# Substitutions in an antibody Fv against an Agreia KaiB domain-containing protein

The target was a KaiB domain-containing protein from Agreia, possibly a single domain of it: MTETSTPRSAELTLLVAGESSATRSARATLDTLIGDGLAEASHVRVIDILQQPDYALRYRVYFTPSLIVETSTATTTIVGDLHELDEVRSLLAAA

The starting Fv, with its heavy and light chains each numbered sequentially, was: VH: QVQLQESGPGLVKPSETLSLTCTVSGFSVNKHDNHWVRQAPGKGLEWLGVIFNDGITKYNTPFTSRLTISVDTSKNQFSLKLSSVTAADTAVYYCAREIALAFDHWGQGTLVTVSS VL: EIVLTQSPDFQSVTPKEKVTITCRASQSVYTELHWYQQKPDQSPKLLIKHATTLLSGIPSRFSGSGSGTDFTLTINSLEAEDAATYYCQQGYSFPYTFGQGTKLEIK

Predicted starting complex, target first:
Amino acid sequence: MTETSTPRSAELTLLVAGESSATRSARATLDTLIGDGLAEASHVRVIDILQQPDYALRYRVYFTPSLIVETSTATTTIVGDLHELDEVRSLLAAA
Amino acid sequence: QVQLQESGPGLVKPSETLSLTCTVSGFSVNKHDNHWVRQAPGKGLEWLGVIFNDGITKYNTPFTSRLTISVDTSKNQFSLKLSSVTAADTAVYYCAREIALAFDHWGQGTLVTVSS
Amino acid sequence: EIVLTQSPDFQSVTPKEKVTITCRASQSVYTELHWYQQKPDQSPKLLIKHATTLLSGIPSRFSGSGSGTDFTLTINSLEAEDAATYYCQQGYSFPYTFGQGTKLEIK
């Protein structure tokens, strides 16, 4: 698999609000990305905004789950359950 | 290479407007959140404000009436204007990029002296 | 506004010794506490993000610990090039704030 010039340096932050089927799907996608080597576990965070509400304001997120992908070149927010692995993989590969 | 570079006049008269520009390279200015931070001579760091990747701004409370941060995406720049300056505004001004809530790259800084 | 208080303000240190700098937040910032090094006449340089994560290219003698309100930066075997002022910064809540700084000098 061809990697970018900044491989696996992306910062991934998943904002959730408690448990839901969408949140479980999003977490499973993150686990798959880590297992596939597209994301590094030390650069992945899952934050429950019911517990830590200032994160929602800080990231300016209005829907959960939301994945914030921060690379050296761009910040992208993906809203929803992340069931479309190809979209997420494509974003990380571009990084 | 990610780089940020401050530019602008180093000397400003009291009551006038301090105006600085940060030119960025290695990333697009509207793809990350970018900040201004200052440091008075011999003192610590003070956060001034942010311009988010969508152009929305947020300013530290003491500066809300005097500070404007803006972006020019065609030049890959963001700018600071601080009106009604006094000697207390003499400082080194830094621009900085945020990733994951931390400042991963900083400009070299530019000293602005407010001469009373 | 979240106040960050560093200790000590100043320390003169012999090379090879262990240095510990603390940062205490007036309210919880969870893990959103970052450490910067600033050498004379230079801009700050990010050393550690999220309390414990060492940035690429930073020597392994630097480490960070803590969460909530109490945080520590450790330099396990001081080198002469580590003479600098160190700042903590919280990124959890606006306005972002910095500690007052800790200046390390070589004896």
């Amino acid at each position: 698999m061809t990697e970018t010039s900044t491989p696996r340096s992306a910062e991934l932050t998943l904002l959730v609000a408690g448990e839901s089927s969408a949140t479980r799907s999003a977490r499973a996608t993150l686990d798959t990305l880590i297992g596939d080597g597209l994301a590094e576990a030390s650069h992945v965070r899952v934050i429950d905004i019911l517990q830590q509400p200032d994160y929602a304001l800080r990231y300016r997120v209005y829907f959960t789950p939301s994945l914030i992908v921060e690379t050296s070149t761009a910040t992208t927010t993906i809203v929803g359950d992340l069931h479309e692995l190809d979209e997420v993989r494509s974003l990380l590969a571009a990084a | 290479q990610v780089q940020l570079q401050e530019s602008g006049p180093g000397l400003v008269k009291p009551s006038e407007t301090l105006s600085l520009t940060c030119t960025v390279s290695g990333f697009s200015v509207n793809k990350h959140d970018n900040h201004w931070v200052r440091q008075a001579p011999g003192k610590g760091l003070e956060w001034l404000g942010v311009i988010f990747n969508d152009g929305i701004t947020k300013y530290n409370t003491p500066f809300t009436s005097r500070l404007t941060i803006s972006v020019d995406t065609s030049k890959n720049q963001f700018s600071l204007k601080l009106s009604s300056v006094t000697a207390a505004d003499t400082a080194v001004y830094y621009c900085a990029r945020e990733i994951a809530l931390a400042f991963d790259h900083w400009g070299q800084g530019t000293l602005v002296t407010v001469s009373s | 506004e979240i106040v960050l208080t560093q200790s000590p303000d100043f320390q003169s240190v012999t090379p090879k010794e262990k240095v510990t700098i603390t940062c205490r937040a007036s309210q919880s910032v969870y893990t959103e506490l970052h450490w910067y090094q600033q050498k004379p006449d230079q801009s700050p340089k990010l050393l550690i993000k999220h309390a414990t994560t060492l940035l690429s290219g930073i020597p392994s003698r630097f480490s960070g610990s803590g969460s909530g309100t109490d945080f520590t930066l450790t330099i396990n075997s001081l080198e002469a090039e580590d003479a600098a002022t160190y700042y903590c910064q919280q990124g959890y809540s606006f306005p972002y704030t910095f500690g007052q700084g800790t200046k390390l000098e070589i004896k």

Every structure and outcome here came from computer predictions assessed at the binding interface, and none was measured in the lab.

## CDR-H3, CDR-L3 and their surroundings

The first mutant, heavy L101V, came out behind the starting design in the prediction. In CDR-H3, the leucine had rested against Y55, R58 and Y59 on a target helix. Valine still reached R58 and Y59 but no longer Y55. Elsewhere, light Y92 lost its hydrogen bond to the backbone of target D54, while heavy I99 picked up a contact with target E70. Valine is shorter and branches closer to the backbone, so it probably could not cover this face of the helix as leucine had. The starting design remained the parent.

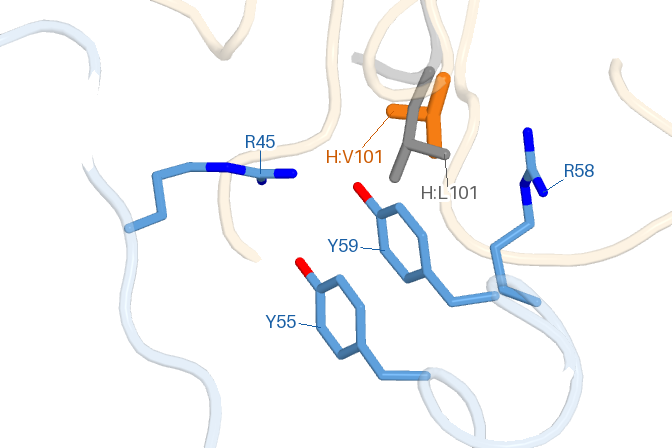
Heavy L101V, with the old side chain in gray, the new one in orange and target R45, Y55, R58 and Y59 in blue. Each close-up shows one of several predicted models, with close polar atoms joined by dashes; the text follows the consensus of the predictions, so the two can differ.

Light F94E left computed binding about where it was. The CDR-L3 phenylalanine had lain against target R58, and although a glutamate might seem a natural partner for an arginine, it found no lasting contact with the target. The backbone of light G91 did gain a hydrogen bond to target R58, which may have made up for the missing ring. The substitution was not kept.

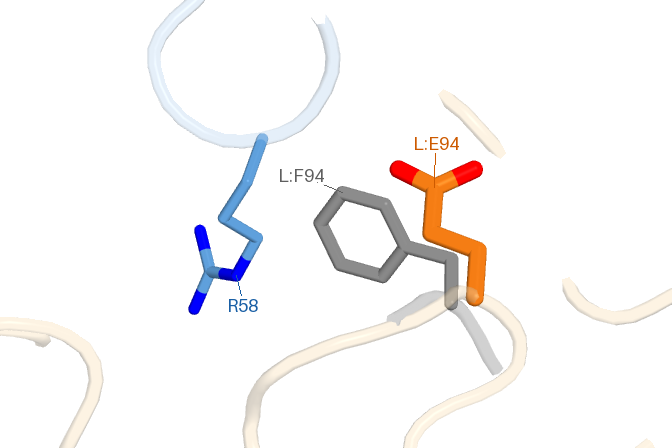
Light F94E, shown with target R58.

With heavy A100H, computed binding went down sharply. The alanine in CDR-H3 had sat against target E11 while its backbone hydrogen bonded to target E70. The mutant could not be placed reliably on the target, so there were no new contacts to compare. A plausible reading is that a rigid imidazole ring was hard to fit where a methyl group had been, with the loop's backbone so close to the target. The parent kept its alanine.

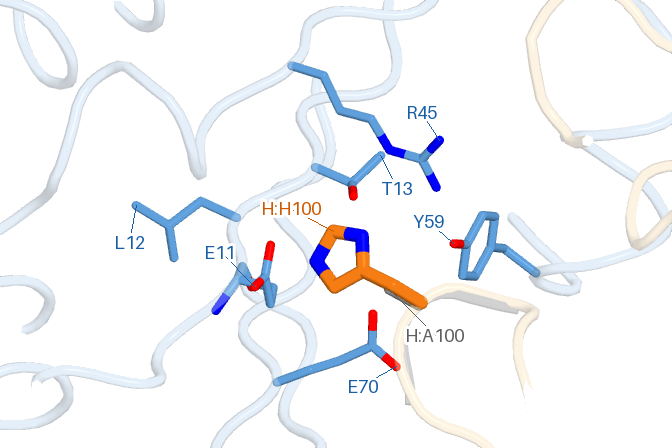
Heavy A100H, shown with target E11, L12, T13, R45, Y59 and E70.

Light F94L performed about the same as the parent in silico. Leucine took over the ring's contact with target R58, and heavy D33 gained a salt bridge to the same arginine, without a net benefit. Since phenylalanine, glutamate and leucine all fared alike, light position 94 appeared to contribute little that was specific, despite touching the target. Phenylalanine stayed.

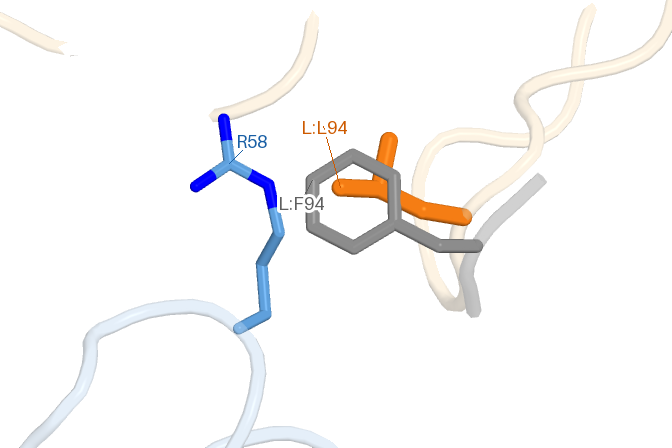
Light F94L, shown with target R58.

Light G91D gave a predicted loss and was dropped. The glycine had only grazed target R58, and the aspartate mutant had no dependable modelled position, so the contacts could not explain the result. Glycine takes up little room and allows backbone angles that other residues resist, and either property may have mattered in CDR-L3. As at light position 94, putting an acid near target R58 was not enough to help.

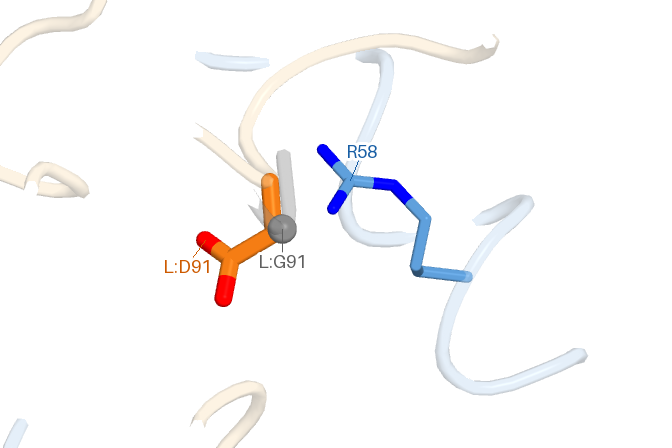
Light G91D, shown with target R58.

The double mutant of heavy D54G and light Y96F underperformed badly in silico. In the parent, heavy D54 in CDR-H2 had formed a salt bridge with target R60, and light Y96 in CDR-L3 had both leaned on target R58 and hydrogen bonded to it. The substitutions removed the carboxylate and the hydroxyl, and the resulting complex was too uncertain to read. Taking polar partners away from both arginines was a likely cause, though this mutant could not show how the cost was divided. Neither substitution was retained.

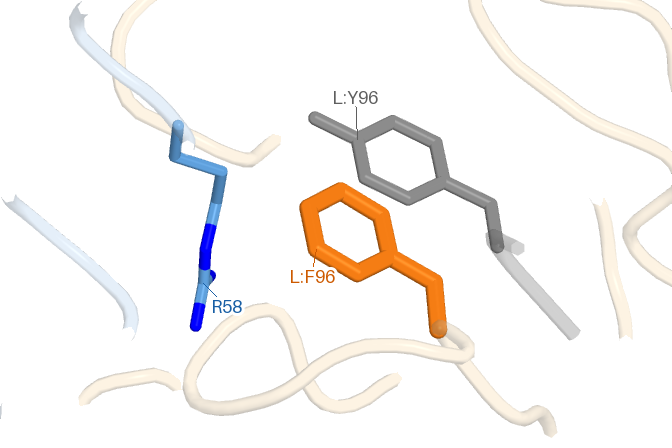
Light Y96F from the double mutant, shown with target R58.

## The heavy-chain loops along target E70 to T75

Heavy N53Q together with heavy A100S came out ahead in the prediction. In CDR-H2, the asparagine had only just reached target T75, whereas glutamine, one methylene longer, hydrogen bonded to its backbone. In CDR-H3, serine gave up the alanine's contact with target E11 but kept the backbone hydrogen bond to target E70 and added another through its hydroxyl. Heavy F27 also settled against target T73, and the light G91 backbone bonded to target R58.

Both substitutions added a hydrogen bond for little extra bulk, which could explain the gain, but neither was tested alone. The double mutant became the parent.

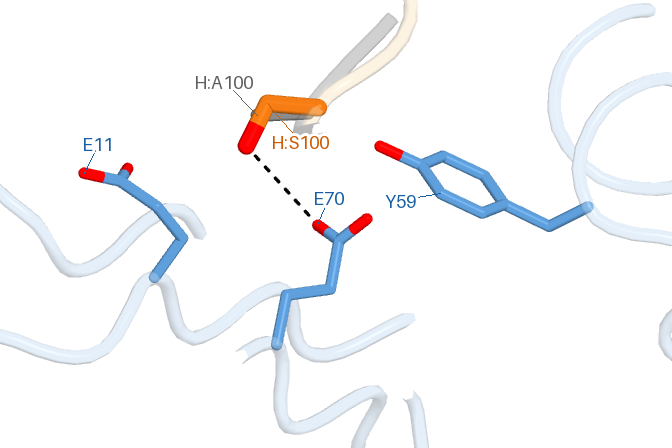
Heavy A100S, shown with target E11, Y59 and E70.

Combining heavy F27E with heavy F52G produced a large predicted loss. The two phenylalanines had lain against target T73 and R60, respectively, and without them no trustworthy binding arrangement emerged. Aromatic rings offer broad contact surfaces and often brace their own loops, so replacing them with a charge and a glycine may have cost both contact and loop shape. Their separate effects were unknown, and the parent kept both rings.

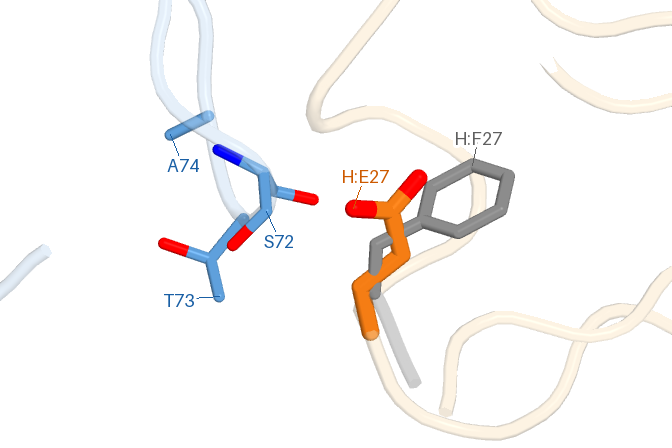
Heavy F27E, with the mutant laid onto the parent's pose beside target S72, T73 and A74.

## CDR-L3 at target R58

Light Y96F, this time on its own, was expected to be a weaker binder than the parent. Phenylalanine still lay against target R58 but could not hydrogen bond to it, and the bond from the light G91 backbone to that arginine disappeared too. Because the two side chains differ only by a hydroxyl, this was fairly direct evidence that the tyrosine's polar tip mattered. The loss was smaller than in the pairing with heavy D54G, hinting that the aspartate had also contributed, although the parents differed. Tyrosine stayed.

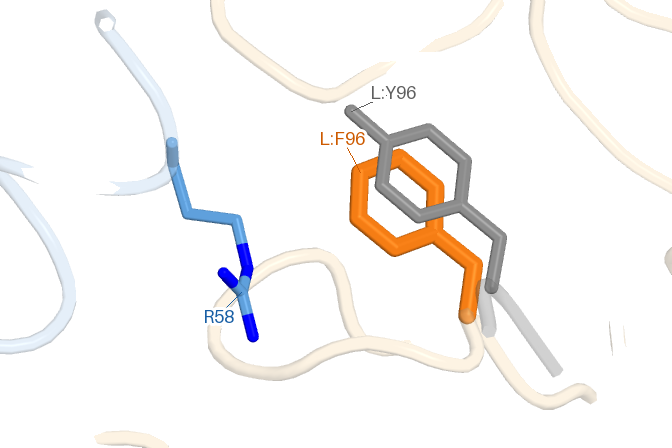
Light Y96F as a single substitution, shown with target R58.

## CDR-H3 and CDR-L2 around target E11

Heavy S100R underperformed in silico. Arginine kept the backbone hydrogen bond to target E70, touched target E11 and R45, and formed a salt bridge with E11. However, the serine's side-chain bond to E70 was gone, the new positive charge sat close to R45, and light H50 lost its contact with that target arginine. Repulsion and crowding probably outweighed the new salt bridge. The parent was unchanged.

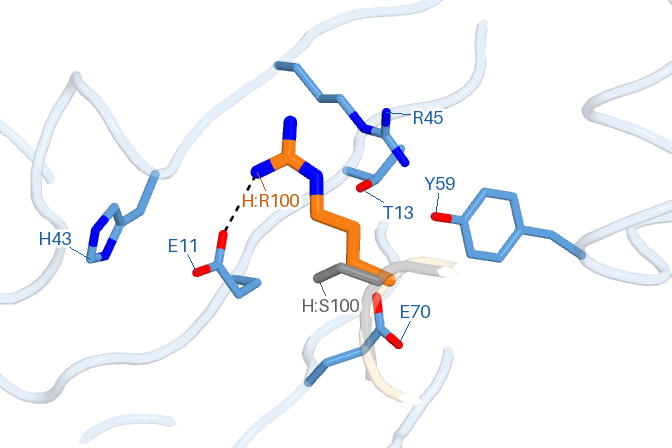
Heavy S100R, shown with target E11, T13, H43, R45, Y59 and E70.

Light T53R raised computed binding and was carried forward. The CDR-L2 threonine had made no consistent contact with the target. Arginine reached far enough to form a salt bridge with target E11, hydrogen bond to the backbone of target S42 and lie against target H43, though heavy F27 lost touch with target T73. Arginine at heavy position 100 had paired with the same glutamate. The likely difference was that here it replaced an idle side chain and approached E11 without running into target R45.

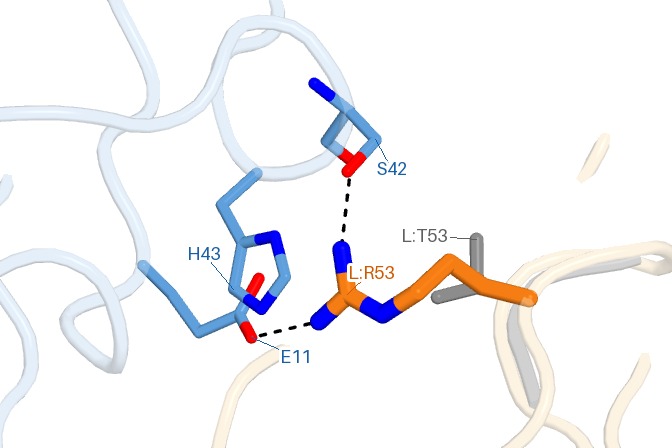
Light T53R, shown with target E11, S42 and H43.

## CDR-H1 and CDR-H3 at the target turn

Heavy H32K outperformed the new parent in silico. The CDR-H1 histidine had hydrogen bonded to the backbone of target T71 and A74 and rested against T73 and A74. Lysine preserved those bonds and the A74 contact, let go of T73, and added a hydrogen bond to target T75. Heavy F27 returned to target T73, and further off, light H50 bonded to target R45 and light Y92 to the backbone of target D54.

A flexible chain ending in an ammonium group can donate hydrogen bonds in several directions, which probably suited the oxygen atoms around this turn. This mutant became the parent.

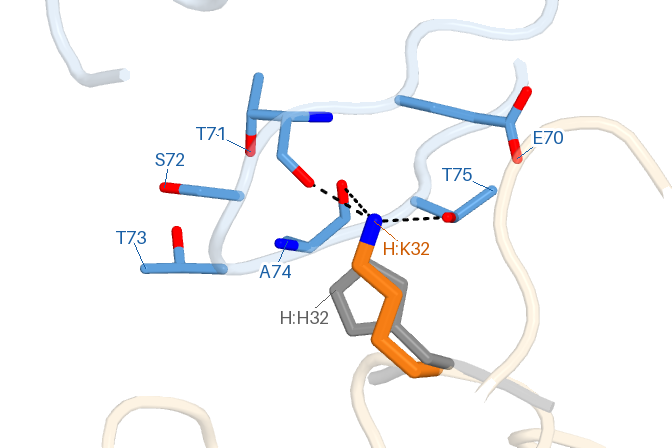
Heavy H32K, shown with target E70 through T75.

Heavy K31M plus heavy I99K came out level in the prediction. Methionine reproduced what heavy K31 had done, touching target A74 and making a backbone-to-backbone hydrogen bond with target T75, neither of which needs a charge. Heavy I99 had contacted target E11 and E70, whereas lysine touched only E70 and formed no salt bridge with either acid. Light H50 also lost its hydrogen bond to target R45. Both substitutions may have been neutral, or their effects may have cancelled, and neither was adopted.

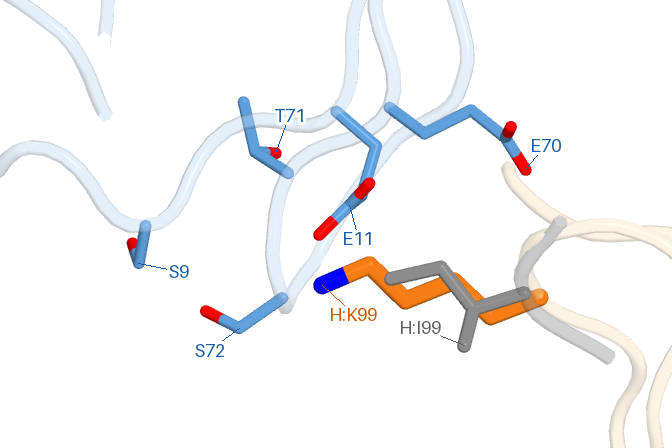
Heavy I99K, shown with target S9, E11, E70, T71 and S72.

## The charged sites at target E11, E70 and R60

Heavy S100Y with light R53F fell far behind in the prediction. The serine had hydrogen bonded to target E70, and the arginine had engaged target E11, S42 and H43. With aromatic rings at both positions, the placement of the Fv was too doubtful to assign contacts. Tyrosine may have been too bulky, as histidine had seemed to be, and phenylalanine could supply neither the arginine's charge nor its hydrogen bonding. Either or both could have been responsible, and the pair was discarded.

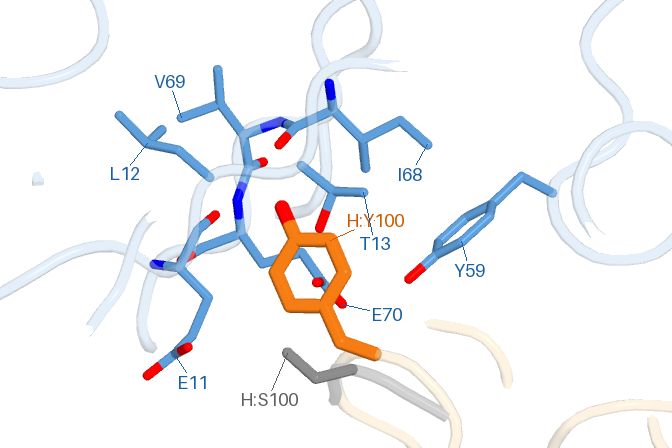
Heavy S100Y, with the mutant laid onto the parent's pose among target E11, L12, T13, Y59, I68, V69 and E70.

For heavy F52D, computed binding went down. The phenylalanine had lain against target R60, and aspartate kept that contact while adding a salt bridge. Heavy D33 paired with R60 as well, but heavy D54 lost its own bridge to that arginine, and heavy E98 lost its bridge to target R58. The extra acid thus seemed to reshuffle an existing charge network at the expense of useful pairs. The parent retained phenylalanine.

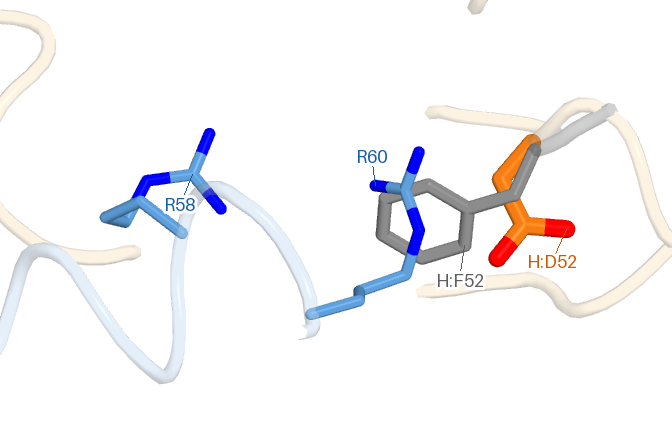
Heavy F52D, shown with target R58 and R60.

Heavy S100R, retried in a parent that now carried light R53 and heavy K32, was again a predicted loss. The arginine touched target E11, R45 and E70, bridged to E11 and kept the backbone bond to E70. It even added hydrogen bonds to target T13 and the backbone of target L12. Yet it still sacrificed the serine's hydroxyl bond and put a positive charge beside target R45, and light H50 lost both its contact and its hydrogen bond there. Seeing this in two backgrounds suggested that extra contacts could not pay for disturbing the site. Serine stayed.

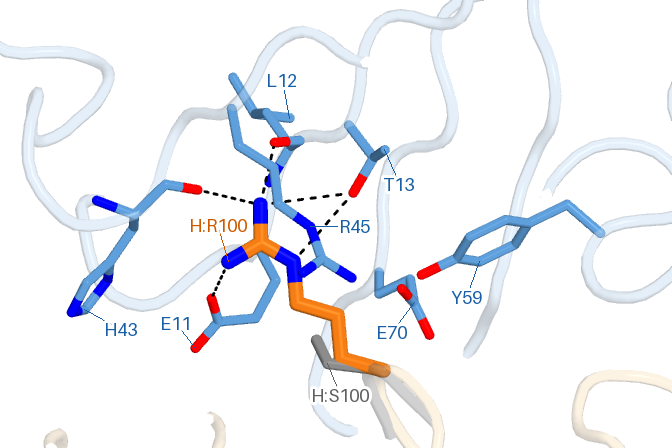
Heavy S100R in the updated parent, shown with target E11, L12, T13, H43, R45, Y59 and E70.

The mutant pairing heavy S100E with light R53Y was expected to be a much weaker binder. Glutamate kept the backbone bond to target E70 and touched target E11, but replaced the serine's hydroxyl with a negative charge close to both acids. Tyrosine only brushed target S42, giving up the arginine's salt bridge, hydrogen bond and contact with target H43. Heavy Q53 also lost its bond to target T75, while light Y30 gained one to the backbone of target Q51. Adding an acid and removing a base at an acidic patch probably both hurt, though their shares were not separable. Neither was kept.

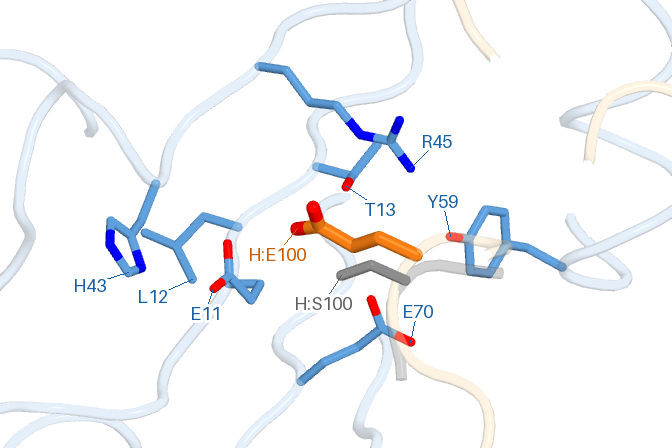
Heavy S100E, shown with target E11, L12, T13, H43, R45, Y59 and E70.

## The whole interface

The best design carried heavy H32K, N53Q and A100S together with light T53R. It was expected to be a much stronger binder than the starting Fv, and its interface was predicted with confidence.

Its sequence was: VH: QVQLQESGPGLVKPSETLSLTCTVSGFSVNKKDNHWVRQAPGKGLEWLGVIFQDGITKYNTPFTSRLTISVDTSKNQFSLKLSSVTAADTAVYYCAREISLAFDHWGQGTLVTVSS VL: EIVLTQSPDFQSVTPKEKVTITCRASQSVYTELHWYQQKPDQSPKLLIKHATRLLSGIPSRFSGSGSGTDFTLTINSLEAEDAATYYCQQGYSFPYTFGQGTKLEIK

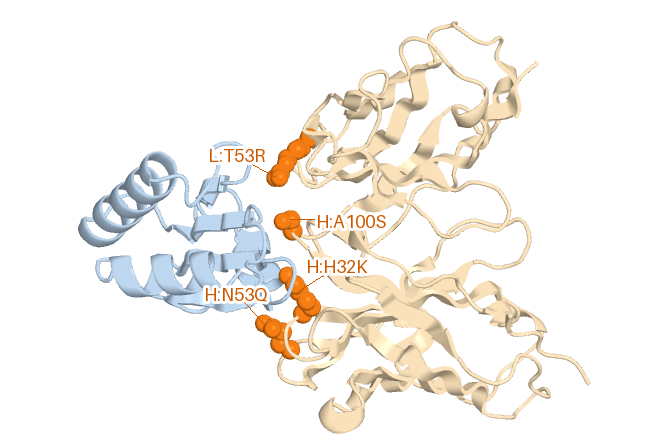
The whole final complex, with the target in pale blue, the binder in pale orange and the side chains that differ from the start as orange spheres.

Along target E70 to T75, the predictions favored hydrogen bond donors of suitable reach: lysine at heavy 32 and, tested only as a pair, glutamine at heavy 53 and serine at heavy 100. At target E11 they favored a long, positive side chain at light 53, alongside the existing salt bridge from light K49. Neighboring target R45 was held by light E32 and H50.

Around the target helix and R60, the predictions favored what was already there. That meant the reach of leucine at heavy 101, the tyrosine hydroxyl at light 96 and the ring at heavy 52, with heavy E98 and D54 paired to target R58 and R60, respectively. Light 94 tolerated quite different side chains, and heavy 31 and 99 tolerated a joint change.

The predictions argued against bulky or charged residues at heavy 100, extra acids at light 91 or heavy 52, and stripping the target's arginines of their polar partners. A new salt bridge paid off in silico where it came from an unused position and left the neighboring polar contacts intact.